# Side-chain changes in a minibinder against a Streptomycetaceae ankyrin

Target sequence: MNSALYPDLAAAGSLAVALERLAAELAVDLTVVPGDWGASASAAIAASVPARGPLSVHIGAEARRFVVSGWSQGVQLITGATSDLSDVVRAGVAWGEGRSLRDLRRLLPFLGFTELAEAHERGPAAAVDVQWRLMREWAATKPDFPEFGLLVEAAHAEPRLRQLYPISSHWTLGFNVSTGVPSRVATAVVPAYEGSPYRVQKFLHAGLICEADTAEEAVAFAVAHLPTDLGPAVAGVVDL

Starting binder sequence: MYDFNVFVYLDEDGDLEIDITDDDDDAELSVSATTTEPQEHSLGDDYTVLTKVTEAGDPKFNISEKR

The target is an ankyrin from Streptomycetaceae, or possibly one domain of it. The 67-residue binder lays its strands and loops across a site that includes the target's aromatic Trp37, Trp71 and Trp138, nonpolar Val181 and Pro182, and charged Asp36 and Lys142. All structures and binding effects here come from computation, not measurement. Each round alters the baseline, the best design up to that point.

## Round 1: isoleucine in place of Leu10, valine in place of Ser30

Binder Leu10 rests against target Leu240, and binder Ser30 hydrogen-bonds to target His170. The variant's predicted affinity is lower than the baseline's.

The binder shifts, and its Ile10 adds contact with target Pro182 and a backbone hydrogen bond to target Ser183. Valine has no hydroxyl to offer His170, which may outweigh those gains.

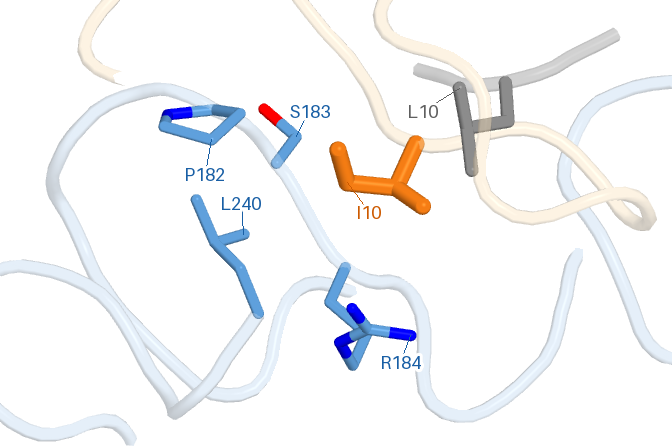
Isoleucine in place of Leu10 near target Pro182, Ser183 and Leu240, with the old side chain gray, the new one orange and target residues blue. Here and below, any dashes link polar atoms that lie close in one sampled model; the text counts only contacts that most of the models share.

## Round 2: phenylalanine in place of Val6, threonine in place of Ser64

Binder Val6 sits against target Val181, while binder Ser64 grazes target Val67. With these changes, predicted affinity falls.

The variant cannot be placed reliably on the target. The larger ring may crowd Val181, but there are no contacts to confirm this.

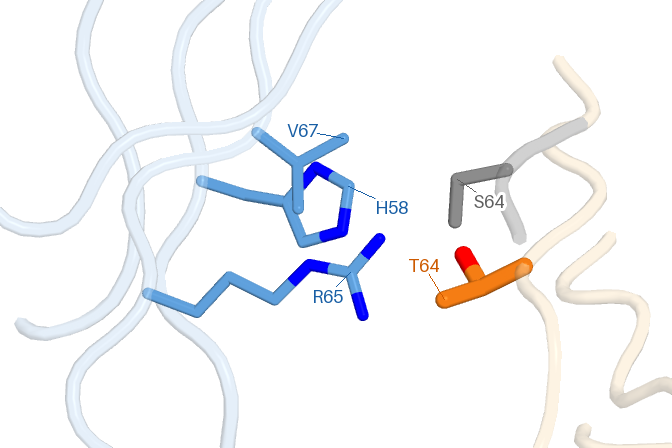
Threonine in place of Ser64, with target His58, Arg65 and Val67.

## Round 3: phenylalanine in place of Tyr9

Binder Tyr9 lies against target Leu204 and His205. In the model, the variant performs on par with the baseline and is not adopted.

Phenylalanine keeps the His205 contact but not the one with Leu204. The tyrosine hydroxyl appears dispensable.

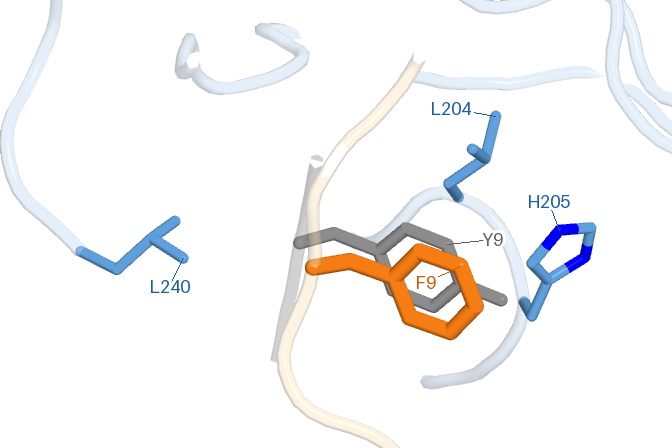
Phenylalanine in place of Tyr9, with target Leu204, His205 and Leu240.

## Round 4: alanine in place of Glu12, glycine in place of Phe61

Binder Glu12 touches target Ala206, and binder Phe61 meets target Trp71 and Val181. The variant's computed affinity is far lower than the baseline's.

No dependable binding arrangement emerges. Glycine removes an aromatic contact and may loosen the sixth strand, although the alanine could also contribute.

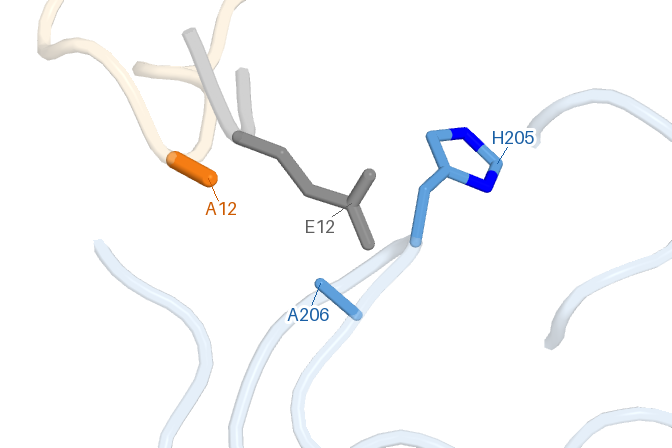
Alanine in place of Glu12, overlaid on the baseline's pose beside target His205 and Ala206.

## Round 5: leucine in place of Val8, glutamate in place of Lys60

Binder Val8 contacts target Val181 and Pro182, and binder Lys60 lies along target Asp36 and Trp37. When both changes enter the binder, predicted affinity falls sharply.

The bound geometry is uncertain. Repulsion between glutamate and Asp36 is plausible, as is a poor fit for the longer leucine.

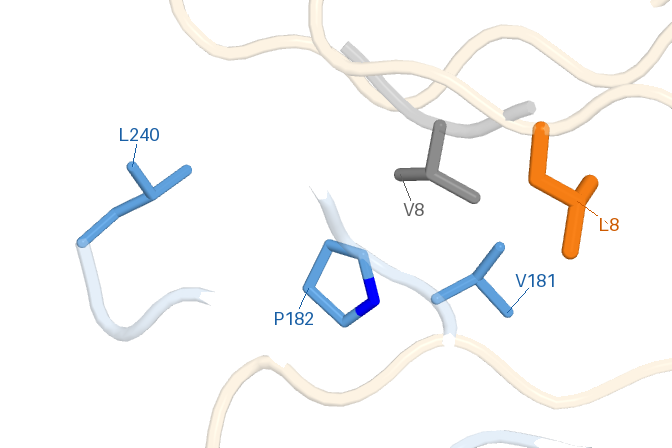
Leucine in place of Val8, with target Val181, Pro182 and Leu240.

## Round 6: phenylalanine in place of Asp23

Asp23, in a binder loop, hydrogen-bonds through its backbone to target Trp138. The variant is predicted to perform far better than the baseline and replaces it.

The ring settles against Leu134, Met135 and Trp138 on a target helix, a nonpolar patch that probably suits it much better than a carboxylate. Binder Thr21 also reaches Trp138, and binder Asn5 gains a hydrogen bond to the backbone of target Ser168.

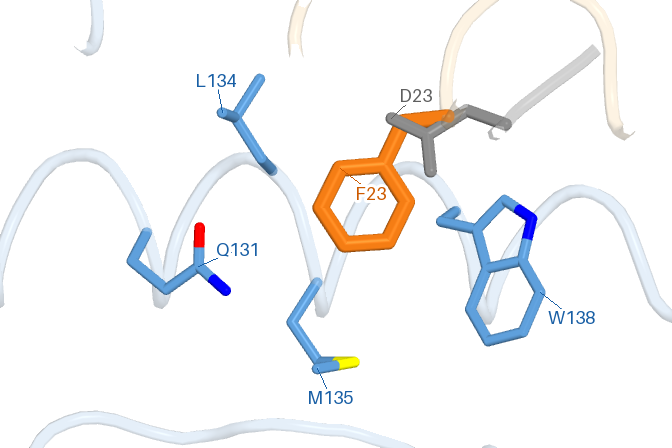
Phenylalanine in place of Asp23, with target Gln131, Leu134, Met135 and Trp138.

## Round 7: leucine in place of both Asp26 and Asn62

Binder Asp26 hydrogen-bonds to target Trp138 and forms a salt bridge with target Lys142. Binder Asn62 touches target Trp37 and hydrogen-bonds to target Ser69. The variant's expected affinity is lower than the baseline's.

Binder Leu26 finds no lasting partner, while Leu62 rests on target Trp37, His58 and Ser69. Neither side chain can make the former polar bonds, which likely accounts for the decline.

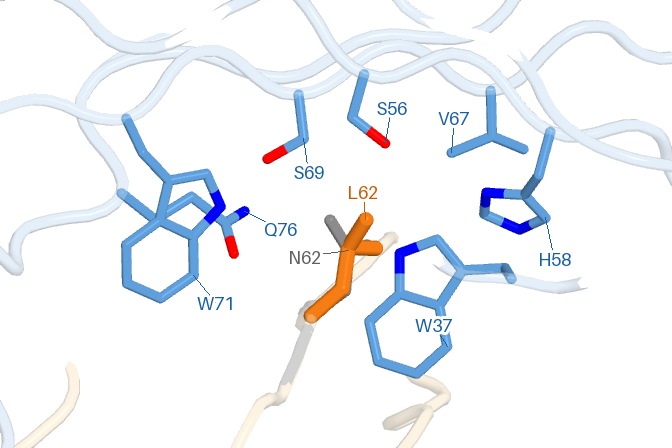
Leucine in place of Asn62, with target residues including Trp37, His58 and Ser69.

## Round 8: glutamate in place of Asp26, tyrosine in place of Lys60

Binder Asp26 engages target Trp138 and Lys142, while binder Lys60 touches target Trp37 and forms a salt bridge with target Asp36. With this pair, modelled affinity drops steeply.

Glutamate keeps the Lys142 bridge but hydrogen-bonds to target Thr141 instead of Trp138. Tyrosine touches Asp36 and Trp37 without a charge pairing. These modest differences do not readily explain so large a loss.

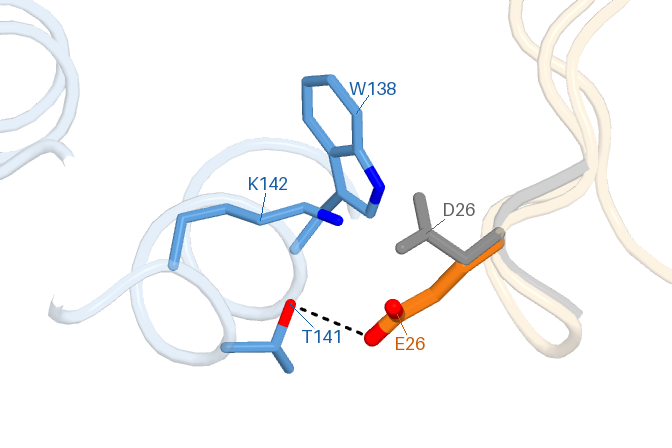
Glutamate in place of Asp26, with target Trp138, Thr141 and Lys142.

## Round 9: histidine in place of Asn5, aspartate in place of Glu65

Binder Asn5 contacts target Ile167 and Ser168, and the backbone of binder Glu65 hydrogen-bonds to target Arg65. In the prediction, the variant performs worse than the baseline.

Both positions keep their contacts, and histidine adds a hydrogen bond to target Gln131. Binder Asp19 loses its bond to target His170, so the cost may be indirect.

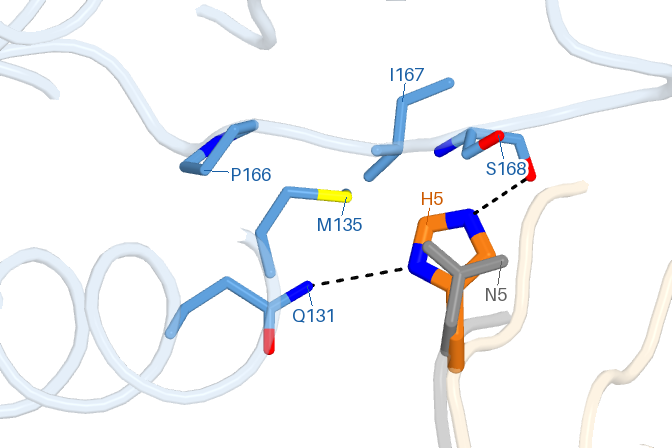
Histidine in place of Asn5, with target residues including Gln131, Ile167 and Ser168.

## Round 10: leucine in place of Val6, glutamine in place of Glu65

Binder Val6 meets target Val181, and binder Glu65 bonds to target Arg65. Predicted affinity is about the same, and the baseline stays.

Leucine only brushes target Ile167 and Val181. Glutamine retains the Arg65 bond, presumably because it comes from the binder's backbone and needs no side-chain charge.

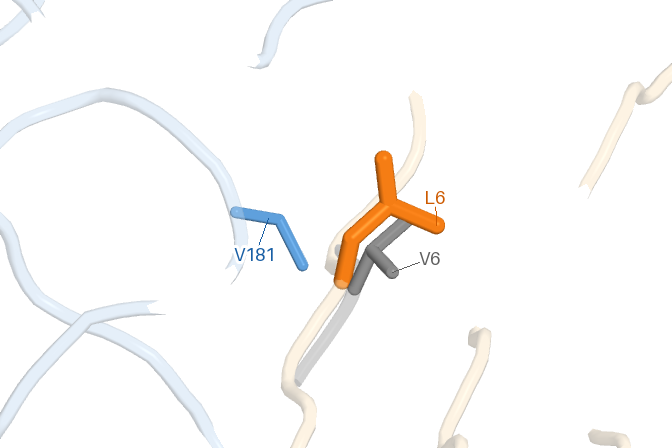
Leucine in place of Val6, with target Val181.

## Round 11: tryptophan in place of Met1, histidine in place of Phe23

Binder Met1 touches target Thr79, Phe113 and Thr114, and binder Phe23 covers target Leu134, Met135 and Trp138. When both are replaced, computed affinity falls.

Tryptophan trades Thr114 for target Gly80 and Gly112. Histidine keeps Trp138 and hydrogen-bonds to target Ser168 but leaves Leu134 and Met135, suggesting that a polar ring serves this patch less well.

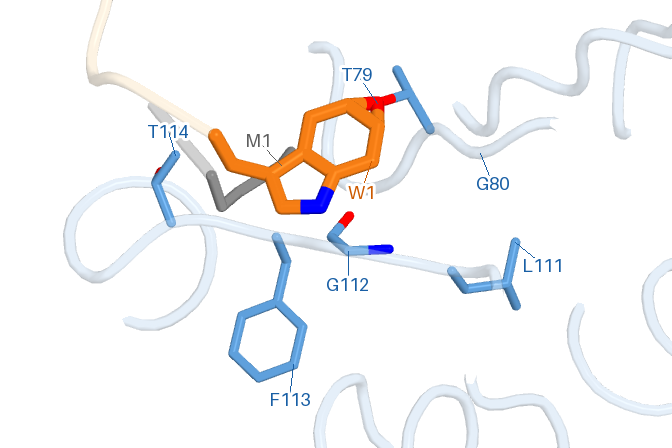
Tryptophan in place of Met1, with target Thr79, Gly80 and Leu111 through Thr114.

## Round 12: tyrosine in place of Met1, methionine in place of Leu50

Binder Met1 contacts target Thr79, Phe113 and Thr114, while binder Leu50 leans on target Trp37 and His58. The variant is predicted to perform worse than the baseline.

The new methionine keeps leucine's partners. Tyrosine hydrogen-bonds to the Thr79 backbone but gives up Phe113 and Thr114. Both aromatic replacements for Met1 thus lose Thr114, a possible shared cost, though neither is tested alone.

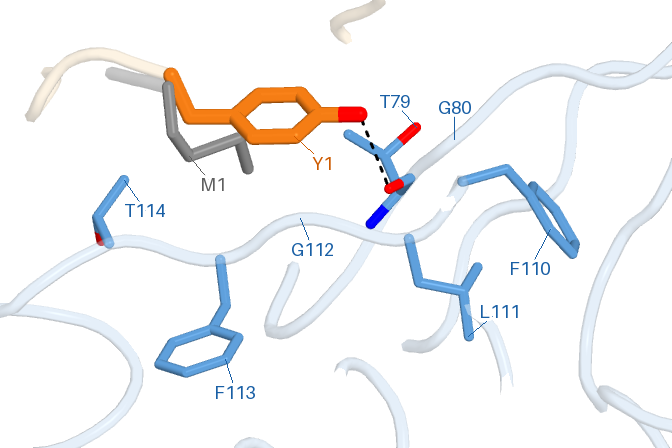
Tyrosine in place of Met1, with target Thr79, Gly80 and Phe110 through Thr114.

## Round 13: isoleucine in place of Thr51, methionine in place of Lys60

Binder Thr51 skims target Trp37, while binder Lys60 lies against that ring and pairs with target Asp36. Expected affinity is essentially unchanged, and neither change is kept.

Isoleucine remains peripheral. Methionine touches both target residues without the salt bridge, so a slender, flexible chain may matter more here than positive charge.

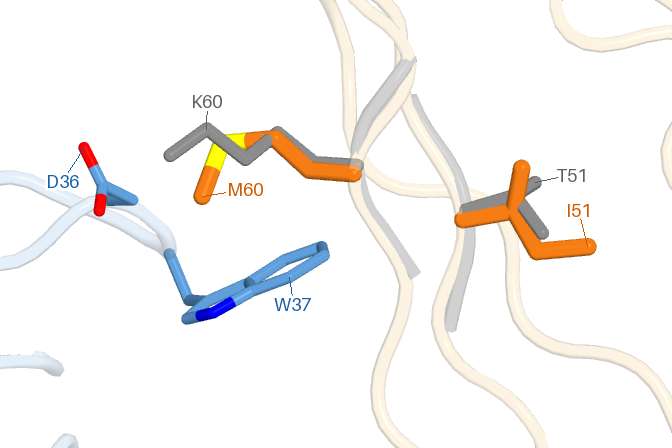
Methionine in place of Lys60 and isoleucine in place of Thr51, with target Asp36 and Trp37.

## Round 14: tyrosine in place of Ile63

The backbone of binder Ile63 hydrogen-bonds to target Gln76. With tyrosine, predicted affinity holds, and the baseline stays.

The bond persists and the ring adds contact with Gln76, while binder Asn62 switches its hydrogen bond from target Ser69 to target Trp71. The extra contact apparently brings little net benefit.

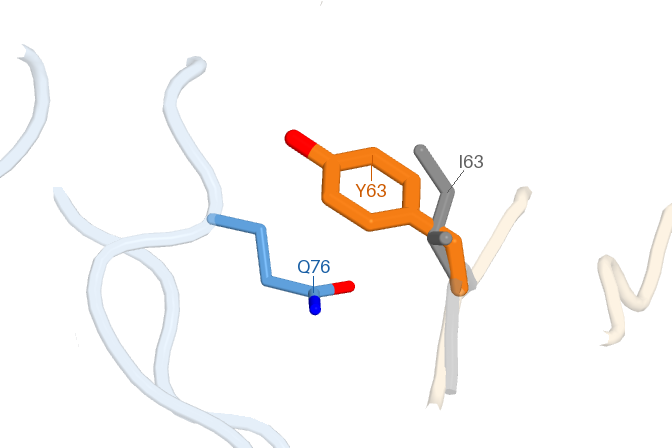
Tyrosine in place of Ile63, with target Gln76.

## Round 15: alanine in place of Phe7, proline in place of Arg67

Binder Phe7 presses against target Ile167, Asn176, Val185 and Leu204, while the binder's terminal Arg67 just reaches target Arg65. In the model, the variant performs far better and becomes the baseline.

Alanine touches the target only lightly, but neighbouring binder Val8 gains a backbone-to-backbone hydrogen bond with target Ser183 and contact with target Pro182. Removing the ring may let the first strand sit closer. Proline also settles against Arg65, so the credit cannot be assigned to either change.

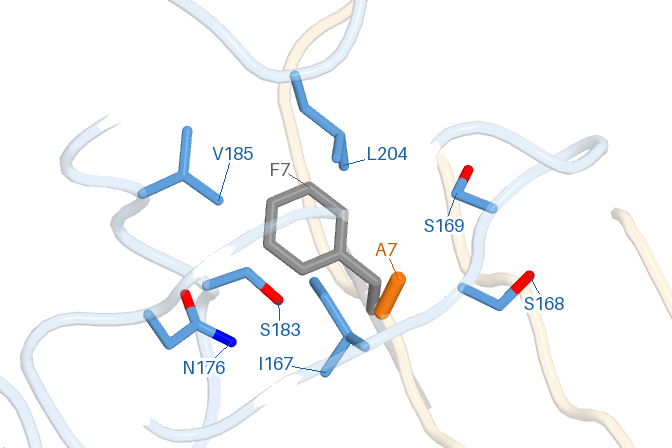
Alanine in place of Phe7, with target residues including Ile167, Ser183 and Leu204.

## Round 16: asparagine in place of Tyr9, glutamine in place of Phe61

Binder Tyr9 contacts target Leu204 and His205, and binder Phe61 contacts target Trp71 and Val181. The variant's predicted affinity is far lower than the baseline's.

The model yields no trustworthy complex. Both variants lacking Phe61 fare very poorly, which suggests that its ring is an anchor, although each carries a second change.

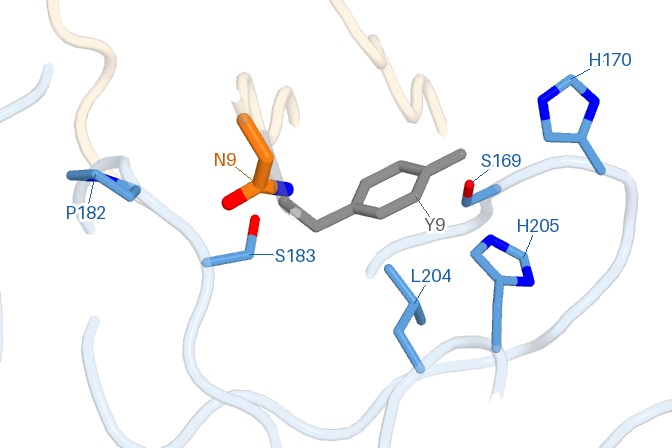
Asparagine in place of Tyr9, overlaid on the baseline's pose near target His170, Leu204 and His205.

## Round 17: serine in place of Tyr2, tryptophan in place of Leu16

Binder Tyr2 grazes target Thr114, and binder Leu16 has no consistent partner on the target. With these changes, computed affinity rises, and both are kept.

Serine stays marginal, while tryptophan reaches target Pro182 and binder Asp19 and Ser30 gain contacts with target His170. Aromatic rings pack well against proline, so tryptophan may contribute, but its effect is not isolated.

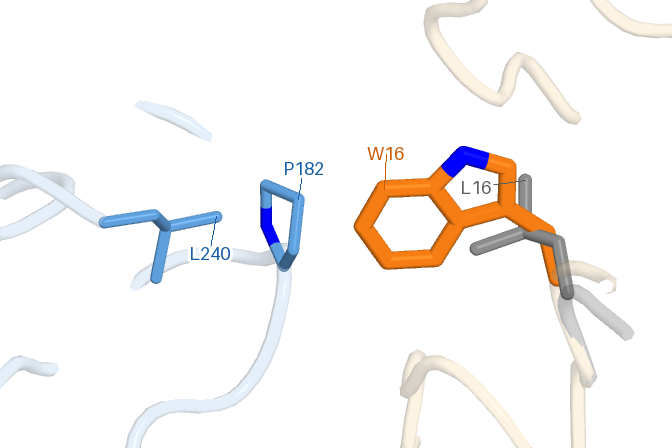
Tryptophan in place of Leu16, with target Pro182 and Leu240.

## The resulting design and the target's preferences

The best design carries Ser2, Ala7, Trp16, Phe23 and Pro67. Its interface is modelled with confidence, and it is predicted to bind far better than the starting design.

Final binder sequence: MSDFNVAVYLDEDGDWEIDITDFDDDAELSVSATTTEPQEHSLGDDYTVLTKVTEAGDPKFNISEKP

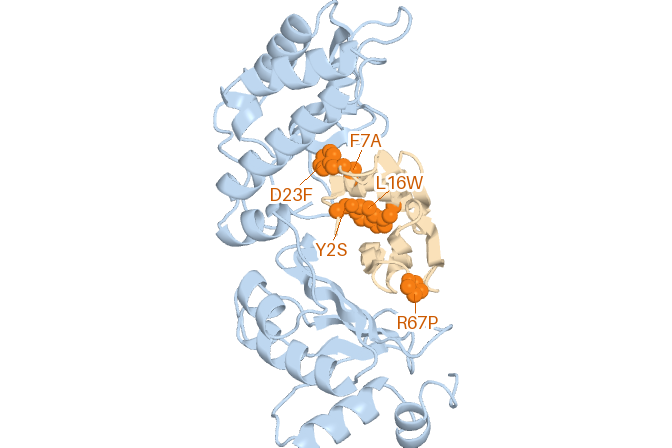
The final complex, with the target pale blue, the binder pale orange and side chains that differ from the start as orange spheres.

The predictions most clearly favor a nonpolar ring at binder position 23, against target Leu134, Met135 and Trp138. They also favor two pairs of binder changes: a small residue at 7 with proline at 67, and serine at 2 with tryptophan at 16. Both pairs increase contact around target Pro182.

On the less direct evidence of other paired changes, they favor keeping the binder's aromatic rings at 9 and 61, compact aliphatic chains at 6 and 8, and methionine at 1. Position 60 accepts lysine or methionine alongside target Trp37. Short polar side chains suit binder positions 5, 26, 30 and 62, which face target Ser168, Lys142, His170 and Ser69, respectively.

The predictions argue against aspartate at binder position 23 and, more tentatively, against histidine there, aromatic bulk at 1, 6 or 60, a negative charge beside target Asp36, and nonpolar replacements for the binder's hydrogen-bonding side chains.